Client: The target is a barstar (barnase inhibitor) domain-containing protein from an unclassified Enterococcus.

Target sequence: MCNELIHTTKCEYIESDPTSKLGNCFIVNLKGNEISNKMELFSVLQKEYTLSDANSWEGITDWLTDLSWIETDNSQLIVHNYTYFLGDDNNLKDIFEEILIDFVLPFLEKEILTTVVKGEPKGFIVYLID

Starting minibinder: REEILRIPGVEEVQERRKENGSLVYSIRVRAANGRRFRIKVVVFPDGGAFVLRASDRGEFRFDEFKAPLEEAVRAAIRVVRSVLEANQ

Co-folded model of the target and the binder:
């Protein structure tokens, strides 16, 4: 399965039932209506992924491209109520999406590495639920 | 876009406009030493910009600045040239 970021609706997400298909998967749910700015996002990510710190986009990217402390081979990041997510500055949505699309997802899949550095590629799917 | 493609080592430049009005450039670079880099430039509708750089070894750098499209393009060119110079 290729790593991907998927814009979907609540109905389509429920119909596809993707969590039942993967079995052992580390799942993080973000409540978009409760995350309004960059610092709130970093705080939630630090908590959900058990990060030692999370103070910058570079730091978050480093952690999310590693995930070696997560024992499952597959992870899902699910953002509920994406319409409201980062609503204090919608430019942050673009940053969030582009980091995932071009850096986190390809790096975990090992697409951009010349050699395997930390073992096997990891599965990572992002669902953005409007 | 065409100016970036003329730089030796640049393998690809993709331009994409998002529905919210943001303009995204995705640039792939191969340096003379064989290392590959991805550079992404996001220009926001309100005039801000963001430049993302990643090496094939997971080295990330993020720069944020207030600039119109023309200045964001020049910043991307400077980043591309810097990568090529550092990896001769």
């Amino acid at each position: 399965m290729c790593n991907e970021l998927i814009h979907t609706t609540k109905c389509e997400y429920i119909e596809s039932d993707p969590t039942s298909k993967l079995g052992n998967c580390f799942i993080v749910n973000l409540k978009g209506n409760e995350i309004s700015n960059k610092m709130e996002l970093f705080s939630v990510l630090q908590k959900e992924y058990t990060l030692s710190d999370a103070n910058s986009w570079e730091g978050i990217t480093d952690w999310l491209t590693d995930l070696s402390w997560i024992e499952t081979d597959n992870s899902q990041l699910i953002v509920h109520n994406y319409t409201y997510f980062l609503g204090d500055d919608n430019n942050l949505k673009d940053i969030f999406e582009e980091i995932l699309i071009d850096f986190v997802l390809p790096f975990l899949e090992k697409e951009i590495l010349t050699t395997v550095v930390k073992g096997e590629p990891k599965g990572f799917i992002v669902y953005l639920i409007d | 876009r065409e100016e970036i493609l003329r730089i030796p080592g640049v393998e690809e430049v993709q331009e994409r406009r998002k529905e919210n009005g943001s303009l995204v450039y995705s640039i792939r670079v191969r340096a003379a030493n064989g290392r590959r880099f991805r550079i992404k430039v996001v220009v926001f509708p309100d005039g801000g910009a963001f430049v993302l750089r990643a090496s094939d070894r997971g080295e990330f750098r993020f720069d944020e600045f207030k600039a119109p499209l023309e200045e964001a393009v020049r910043a991307a060119i400077r980043v591309v040239r810097s990568v090529l110079e550092a990896n001769q």

Consultant: Every structure and outcome here is computed, with nothing measured in an assay.

Client: What does Lys40Phe + Phe44Glu do in the binder?

Consultant: It is predicted to impair binding. Lys40 forms salt bridges with the target's Glu98 and Asp102, and Phe44 rests against its Asn91, Asp94 and Ile95. The variant has no reliable placement, and either substitution could be responsible.

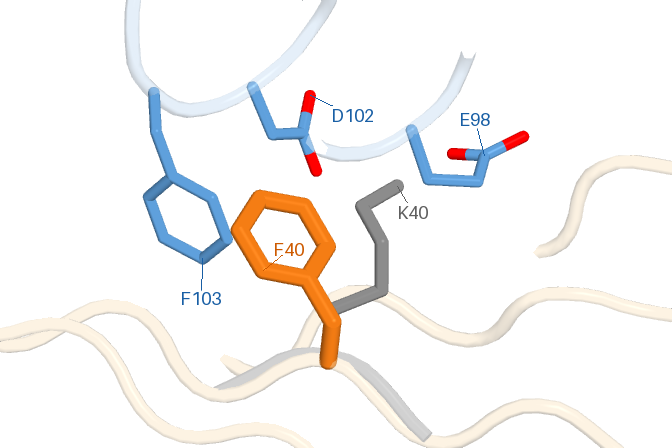
Lys40Phe overlaid on the earlier pose near Glu98, Asp102 and Phe103, with the old side chain gray, the new one orange and target residues blue. Only one of the repeated predictions is pictured each time, with dashes for its possible hydrogen bonds; only those that persist from model to model count as bonds in the text.

Client: And Asp46His?

Consultant: Predicted affinity falls. Asp46, in a loop, hydrogen-bonds to the target's Asn91. With histidine the model settles on no clear complex, perhaps because the ring cannot reproduce that bond.

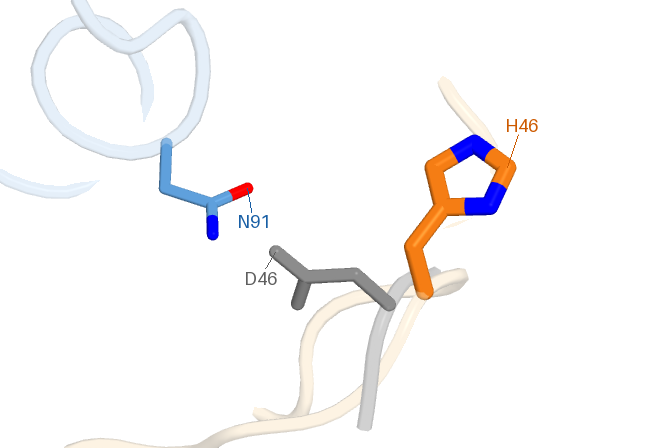
Asp46His beside target Asn91.

Client: How about Ser26Asn + Phe44Gln + Glu64Arg?

Consultant: A predicted loss, with the docking left uncertain. Ser26 and Glu64 only graze the target, so losing the Phe44 ring is my main suspect, though this variant doesn't isolate it.

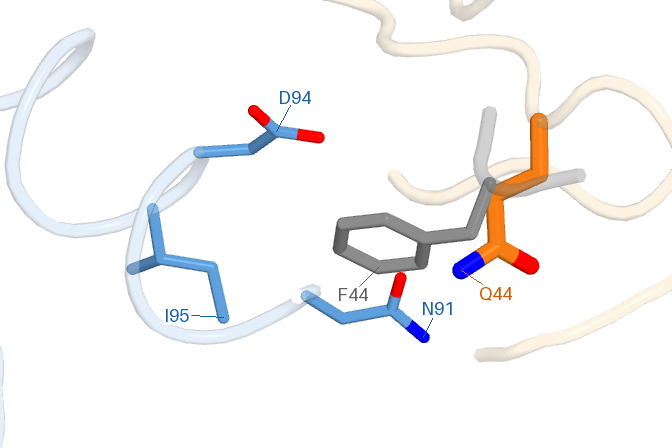
Phe44Gln on the earlier pose, with target Asn91, Asp94 and Ile95.

Client: What of Val42Glu + Leu52Ala + Gly58Arg?

Consultant: That variant is less likely to bind, by the model, and finds no dependable pose. Alanine shortens Leu52, which lies against the target's Ile99 and Phe103, while Glu42 brings negative charge near its Asp94 and Glu98. Arg58 also adds bulk, so the blame can't be assigned.

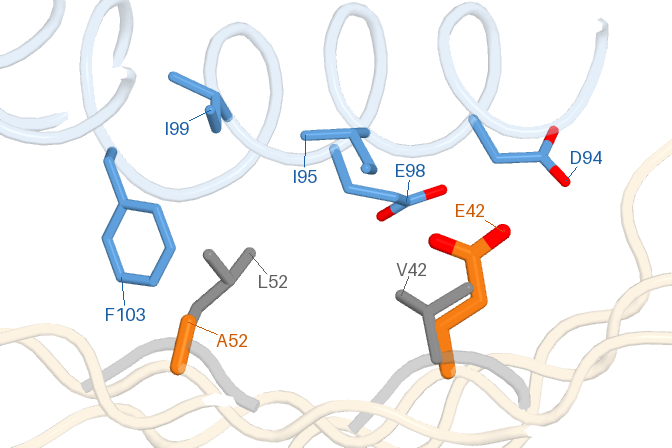
Leu52Ala and Val42Glu on the earlier pose, near target Asp94, Ile95, Glu98, Ile99 and Phe103.

Client: Asn20Leu?

Consultant: It is predicted to impair binding. Asn20 hydrogen-bonds from a loop to the target's Asp94. A leucine side chain cannot, which may be why the complex becomes uncertain.

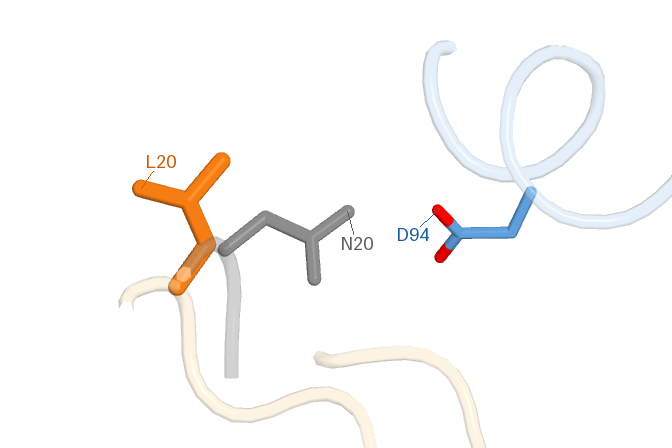
Asn20Leu on the earlier pose, beside target Asp94.

Client: What about Phe44Asn alone?

Consultant: Predicted affinity falls, and no convincing arrangement emerges. This isolates position 44 on the third strand: a small polar amide probably cannot cover the target's Ile95 as the aromatic ring does.

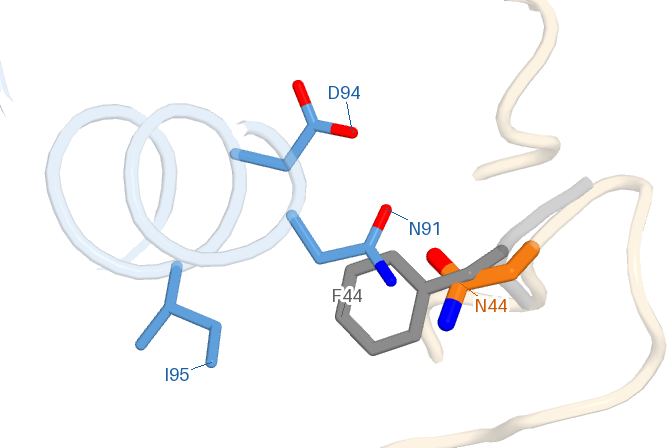
Phe44Asn on the earlier pose, facing target Asn91, Asp94 and Ile95.

Client: And Val24His?

Consultant: Another predicted loss. Val24, on the second strand, nestles against the target's Glu98. Histidine leaves the placement unresolved; it may be too bulky, or support the strand less well than branched valine.

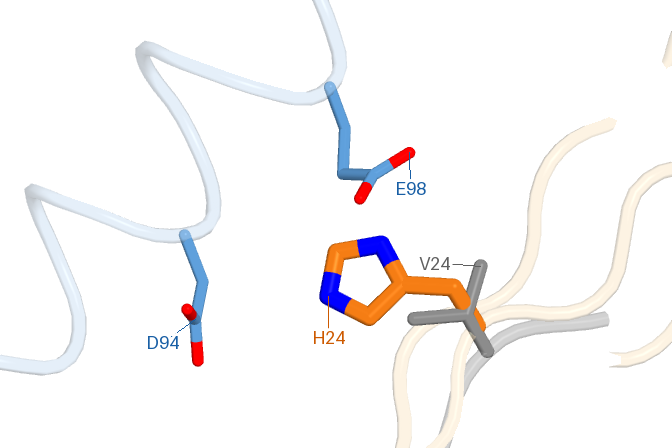
Val24His on the earlier pose, near target Asp94 and Glu98.

Client: What happens with Lys40Asn?

Consultant: Predicted affinity rises, and this becomes the running best. Asparagine replaces the salt bridges to the target's Glu98 and Asp102 with hydrogen bonds, and also packs against its Phe103. The binder's Arg16 now forms a salt bridge to Asp102 and Ser26 a hydrogen bond, although Lys18 loses its salt bridge to target Asp94 and Arg38 its bond to the Asp102 backbone. The shorter side chain seems to let its neighbours share that carboxylate.

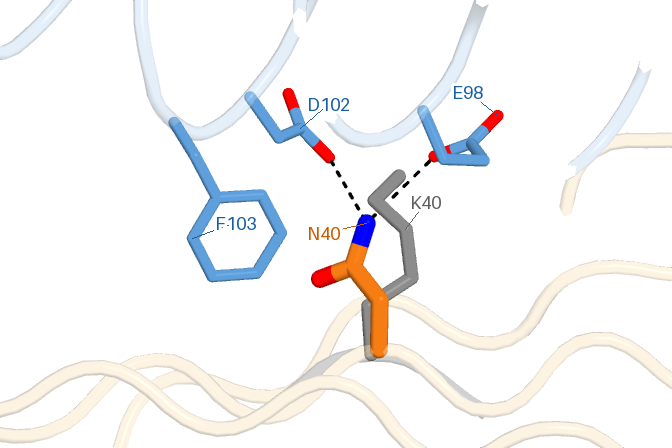
Lys40Asn with target Glu98, Asp102 and Phe103.

Client: On that background, Ala54Glu + Arg61Glu?

Consultant: A large predicted loss, without a trustworthy pose. Ala54 sits against the target's Phe103, and Arg61 brushes its Glu58. Charge against an aromatic face and repulsion between glutamates are both plausible causes.

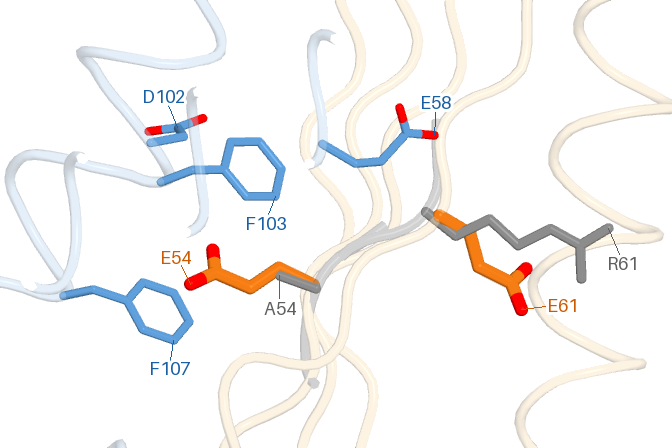
Ala54Glu and Arg61Glu on the earlier pose, near target Glu58, Asp102, Phe103 and Phe107.

Client: How does Gln14Glu + Asn20Gln + Glu70Ser fare?

Consultant: It is much more likely to bind, by the model, and becomes the running best. Gln20 keeps the hydrogen bond to the target's Asp94 and adds bonds to its Asn91 and the backbone of Asn90. The binder's Lys18 also settles against target Glu97. Positions 14 and 70 make no lasting contact, so glutamine's longer reach is the likeliest explanation, though it isn't tested alone.

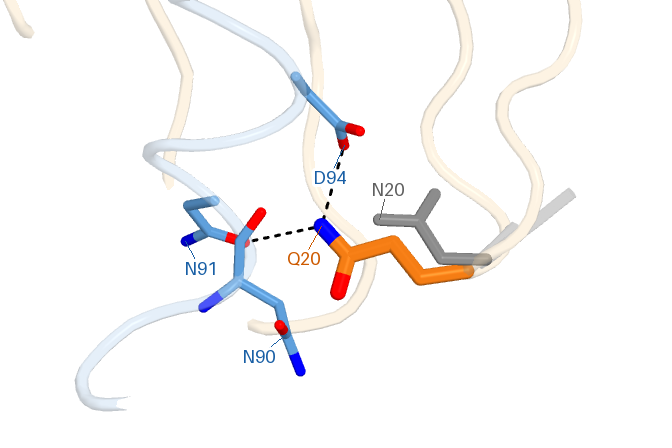
Asn20Gln with target Asn90, Asn91 and Asp94.

Client: Arg38Asn?

Consultant: Predicted affinity falls sharply. Arg38 lies against the target's Phe103, whereas asparagine touches its Leu113 instead. Losing a long side chain over that ring, and a positive charge near an acidic surface, may explain it.

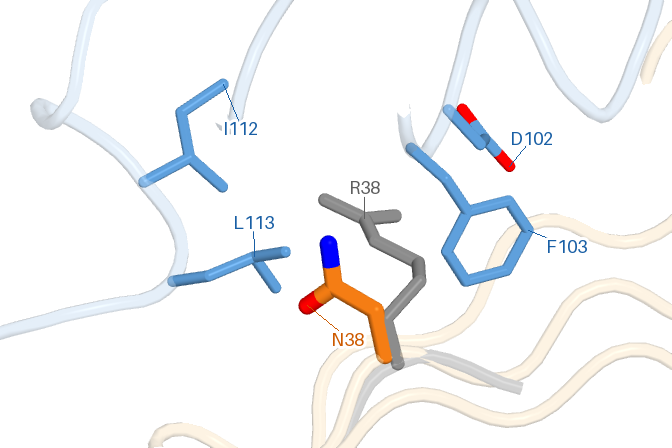
Arg38Asn near target Asp102, Phe103, Ile112 and Leu113.

Client: What about Leu5Arg + Arg57Glu?

Consultant: A predicted gain, so both carry forward into the running best. Neither the helix position 5 nor the loop position 57 touches the target consistently, before or after. The binder's Arg38 picks up packing against target Leu113, but the contacts don't really explain the result.

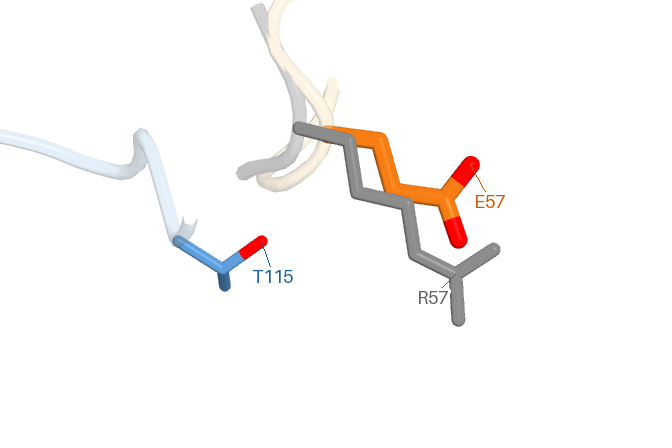
Arg57Glu near target Thr115.

Client: And Val42Asn + Leu52Met?

Consultant: This is predicted to impair binding greatly. Met52 keeps leucine's contacts with the target's Ile99 and Phe103 and extends to its Ile95 and Glu98, while position 42 stays marginal. However, the binder's Gln20 loses target Asn90, and Lys18 its packing on target Glu97. Either substitution might shift the sheet; wider contact at one position guarantees nothing.

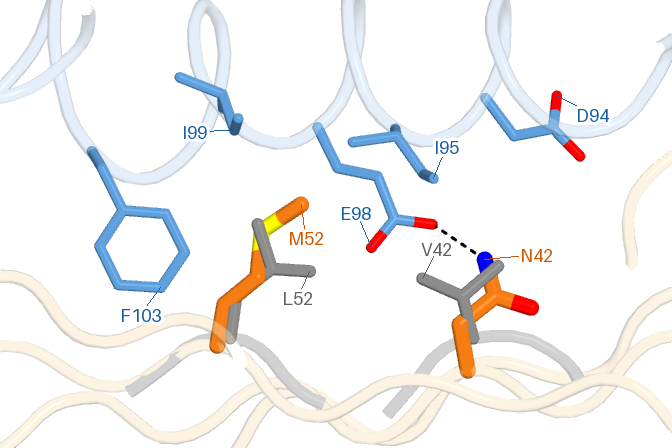
Leu52Met and Val42Asn with target Asp94, Ile95, Glu98, Ile99 and Phe103.

Client: What if Asn40Lys restores the original residue?

Consultant: A large predicted loss. Lysine regains its salt bridges to the target's Glu98 and Asp102 but gives up Phe103. The binder's Arg16 loses its bridge to Asp102, and Gln20 its bond to target Asn91. That supports the inference that a compact amide suits this site better than a long cation.

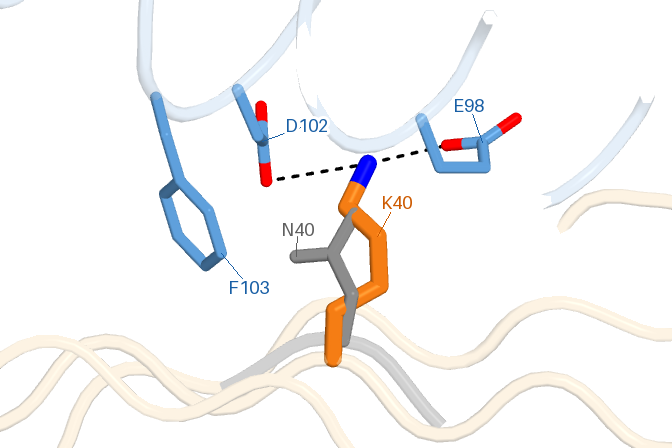
Asn40Lys with target Glu98, Asp102 and Phe103.

Client: Gln20Arg + Asp56Gln?

Consultant: Predicted affinity is essentially unchanged, and the running best stays. Arg20 trades glutamine's hydrogen bonds for salt bridges to the target's Asp94 and Glu97, but approaches its positively charged Lys93. Position 56 loses a backbone hydrogen bond to target Thr115. These effects may cancel.

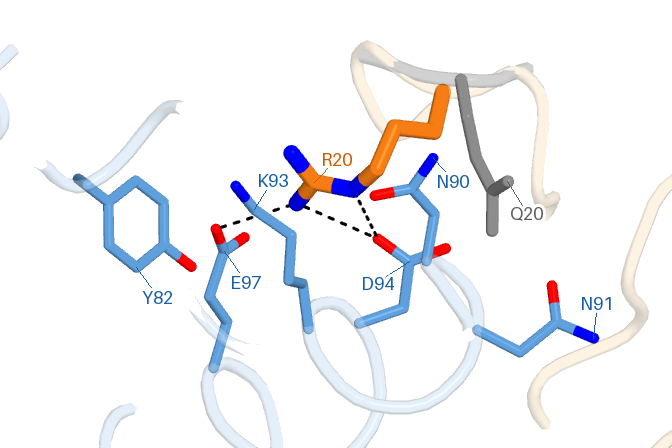
Gln20Arg among target Tyr82, Asn90, Asn91, Lys93, Asp94 and Glu97.

Client: How about Arg16Met + Leu52Met + Ala54Met?

Consultant: The variant is far less likely to bind, by the model, which cannot place it with confidence. Met16 cannot form arginine's salt bridges to the target's Glu98 and Asp102, and the other methionines may crowd its Phe103. Their separate effects are unknown.

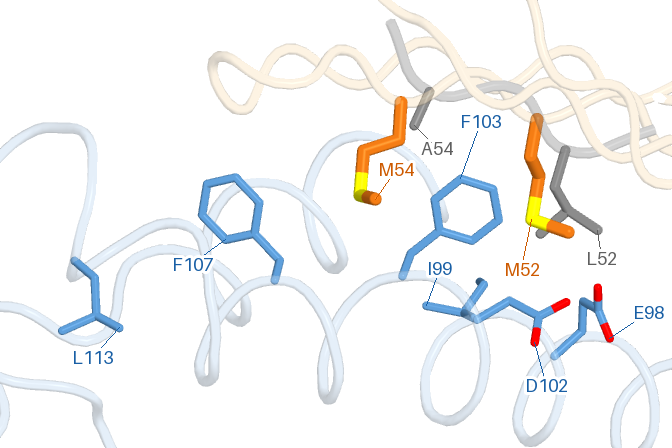
Leu52Met and Ala54Met near target Glu98, Ile99, Asp102, Phe103, Phe107 and Leu113.

Client: Gln20Tyr?

Consultant: Predicted affinity drops steeply, and the binding mode becomes unclear. A bulky, rigid ring probably cannot match glutamine's hydrogen bonds to the target's Asn90, Asn91 and Asp94.

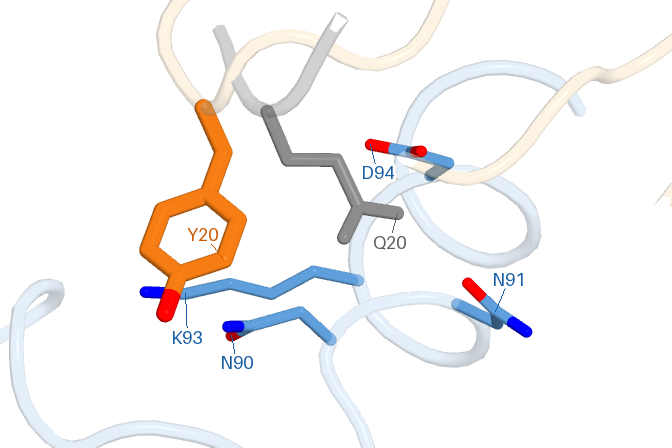
Gln20Tyr on the earlier pose, near target Asn90, Asn91, Lys93 and Asp94.

Client: What does Gln20Thr + Ser22His + Val24Lys do?

Consultant: It gives a large predicted loss. Thr20 only skims the target's Asp94, though His22 keeps serine's hydrogen bond there. Lys24 gains salt bridges to the target's Glu98 and Asp102, while the binder's Arg16 loses both. Lysine may simply displace arginine, but the shortened residue 20 is also a suspect.

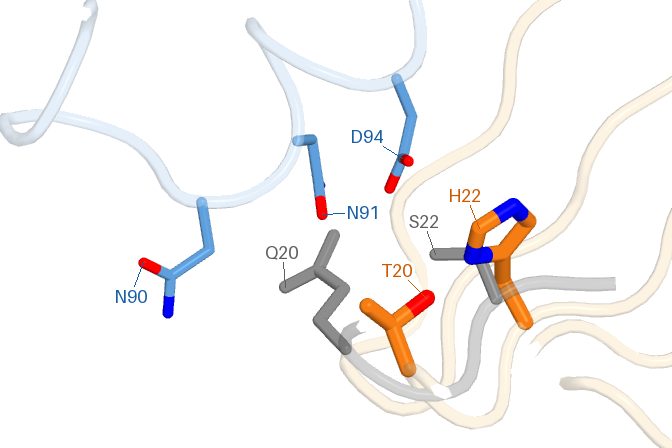
Gln20Thr and Ser22His with target Asn90, Asn91 and Asp94.

Client: And Ala54Tyr?

Consultant: It is predicted to impair binding severely. Tyrosine still touches the target's Phe103, but the binder's Gln20 loses its bonds to target Asn90 and Asn91. I infer that the extra bulk shifts the binder and disturbs the far end of the interface.

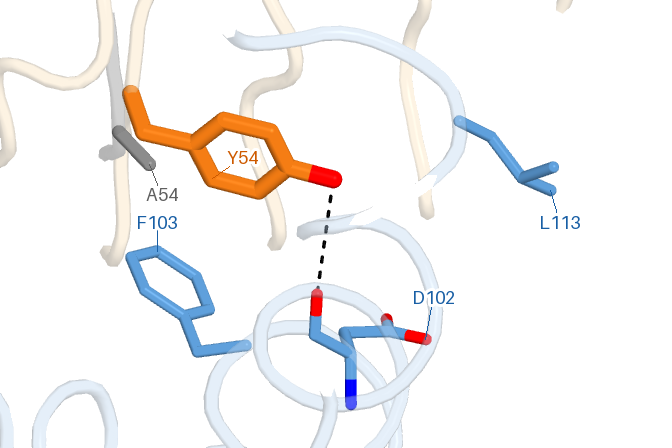
Ala54Tyr near target Asp102, Phe103 and Leu113.

Client: Which design is best overall?

Consultant: The one carrying Leu5Arg + Gln14Glu + Asn20Gln + Lys40Asn + Arg57Glu + Glu70Ser. It has a confidently modelled interface and a large predicted gain over the start.

Final sequence: REEIRRIPGVEEVEERRKEQGSLVYSIRVRAANGRRFRINVVVFPDGGAFVLRASDEGEFRFDEFKAPLSEAVRAAIRVVRSVLEANQ

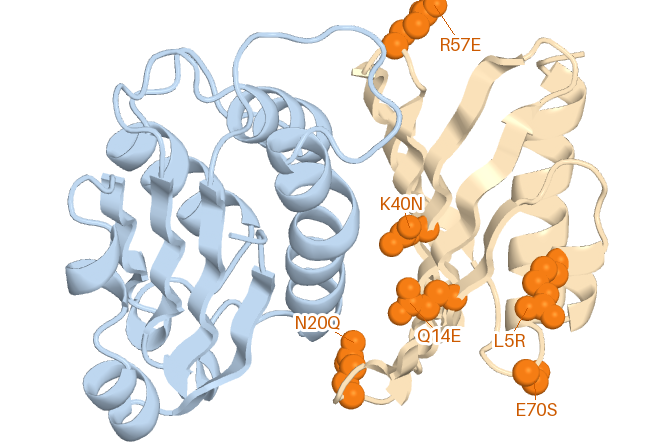
The final complex, with the target pale blue, the binder pale orange and side chains that differ from the start as orange spheres.

Client: So what does this target want from a binder?

Consultant: The predictions favor a sheet that covers the target's Ile95, Ile99 and Phe103 with well-sized nonpolar side chains: aromatic Phe44, Phe50, Leu52 and small Ala54. The binder's Phe60 and Phe62 extend that cover toward target Trp57 and Thr61, though neither is varied.

Along the target's acidic Asp94, Glu97, Glu98 and Asp102, they favor positive Arg16 and Lys18, compact Val24, and hydrogen bonding from Ser22, Ser26 and especially Asn40. Position 20 appears to suit a long, flexible polar residue, with glutamine reaching target Asn90 and Asn91. The binder's Asp46 is worth keeping beside that same Asn91, as is Arg38 over the target's Phe103 and Leu113.

They disfavor polar replacements at 44, bulk at 54, histidine at 24 or 46, and leucine or tyrosine at 20. Above all, adding positive charge is no sure route to higher predicted affinity on this acidic surface: lysine at 40 or 24 forms salt bridges, but apparently at the expense of those Arg16 makes.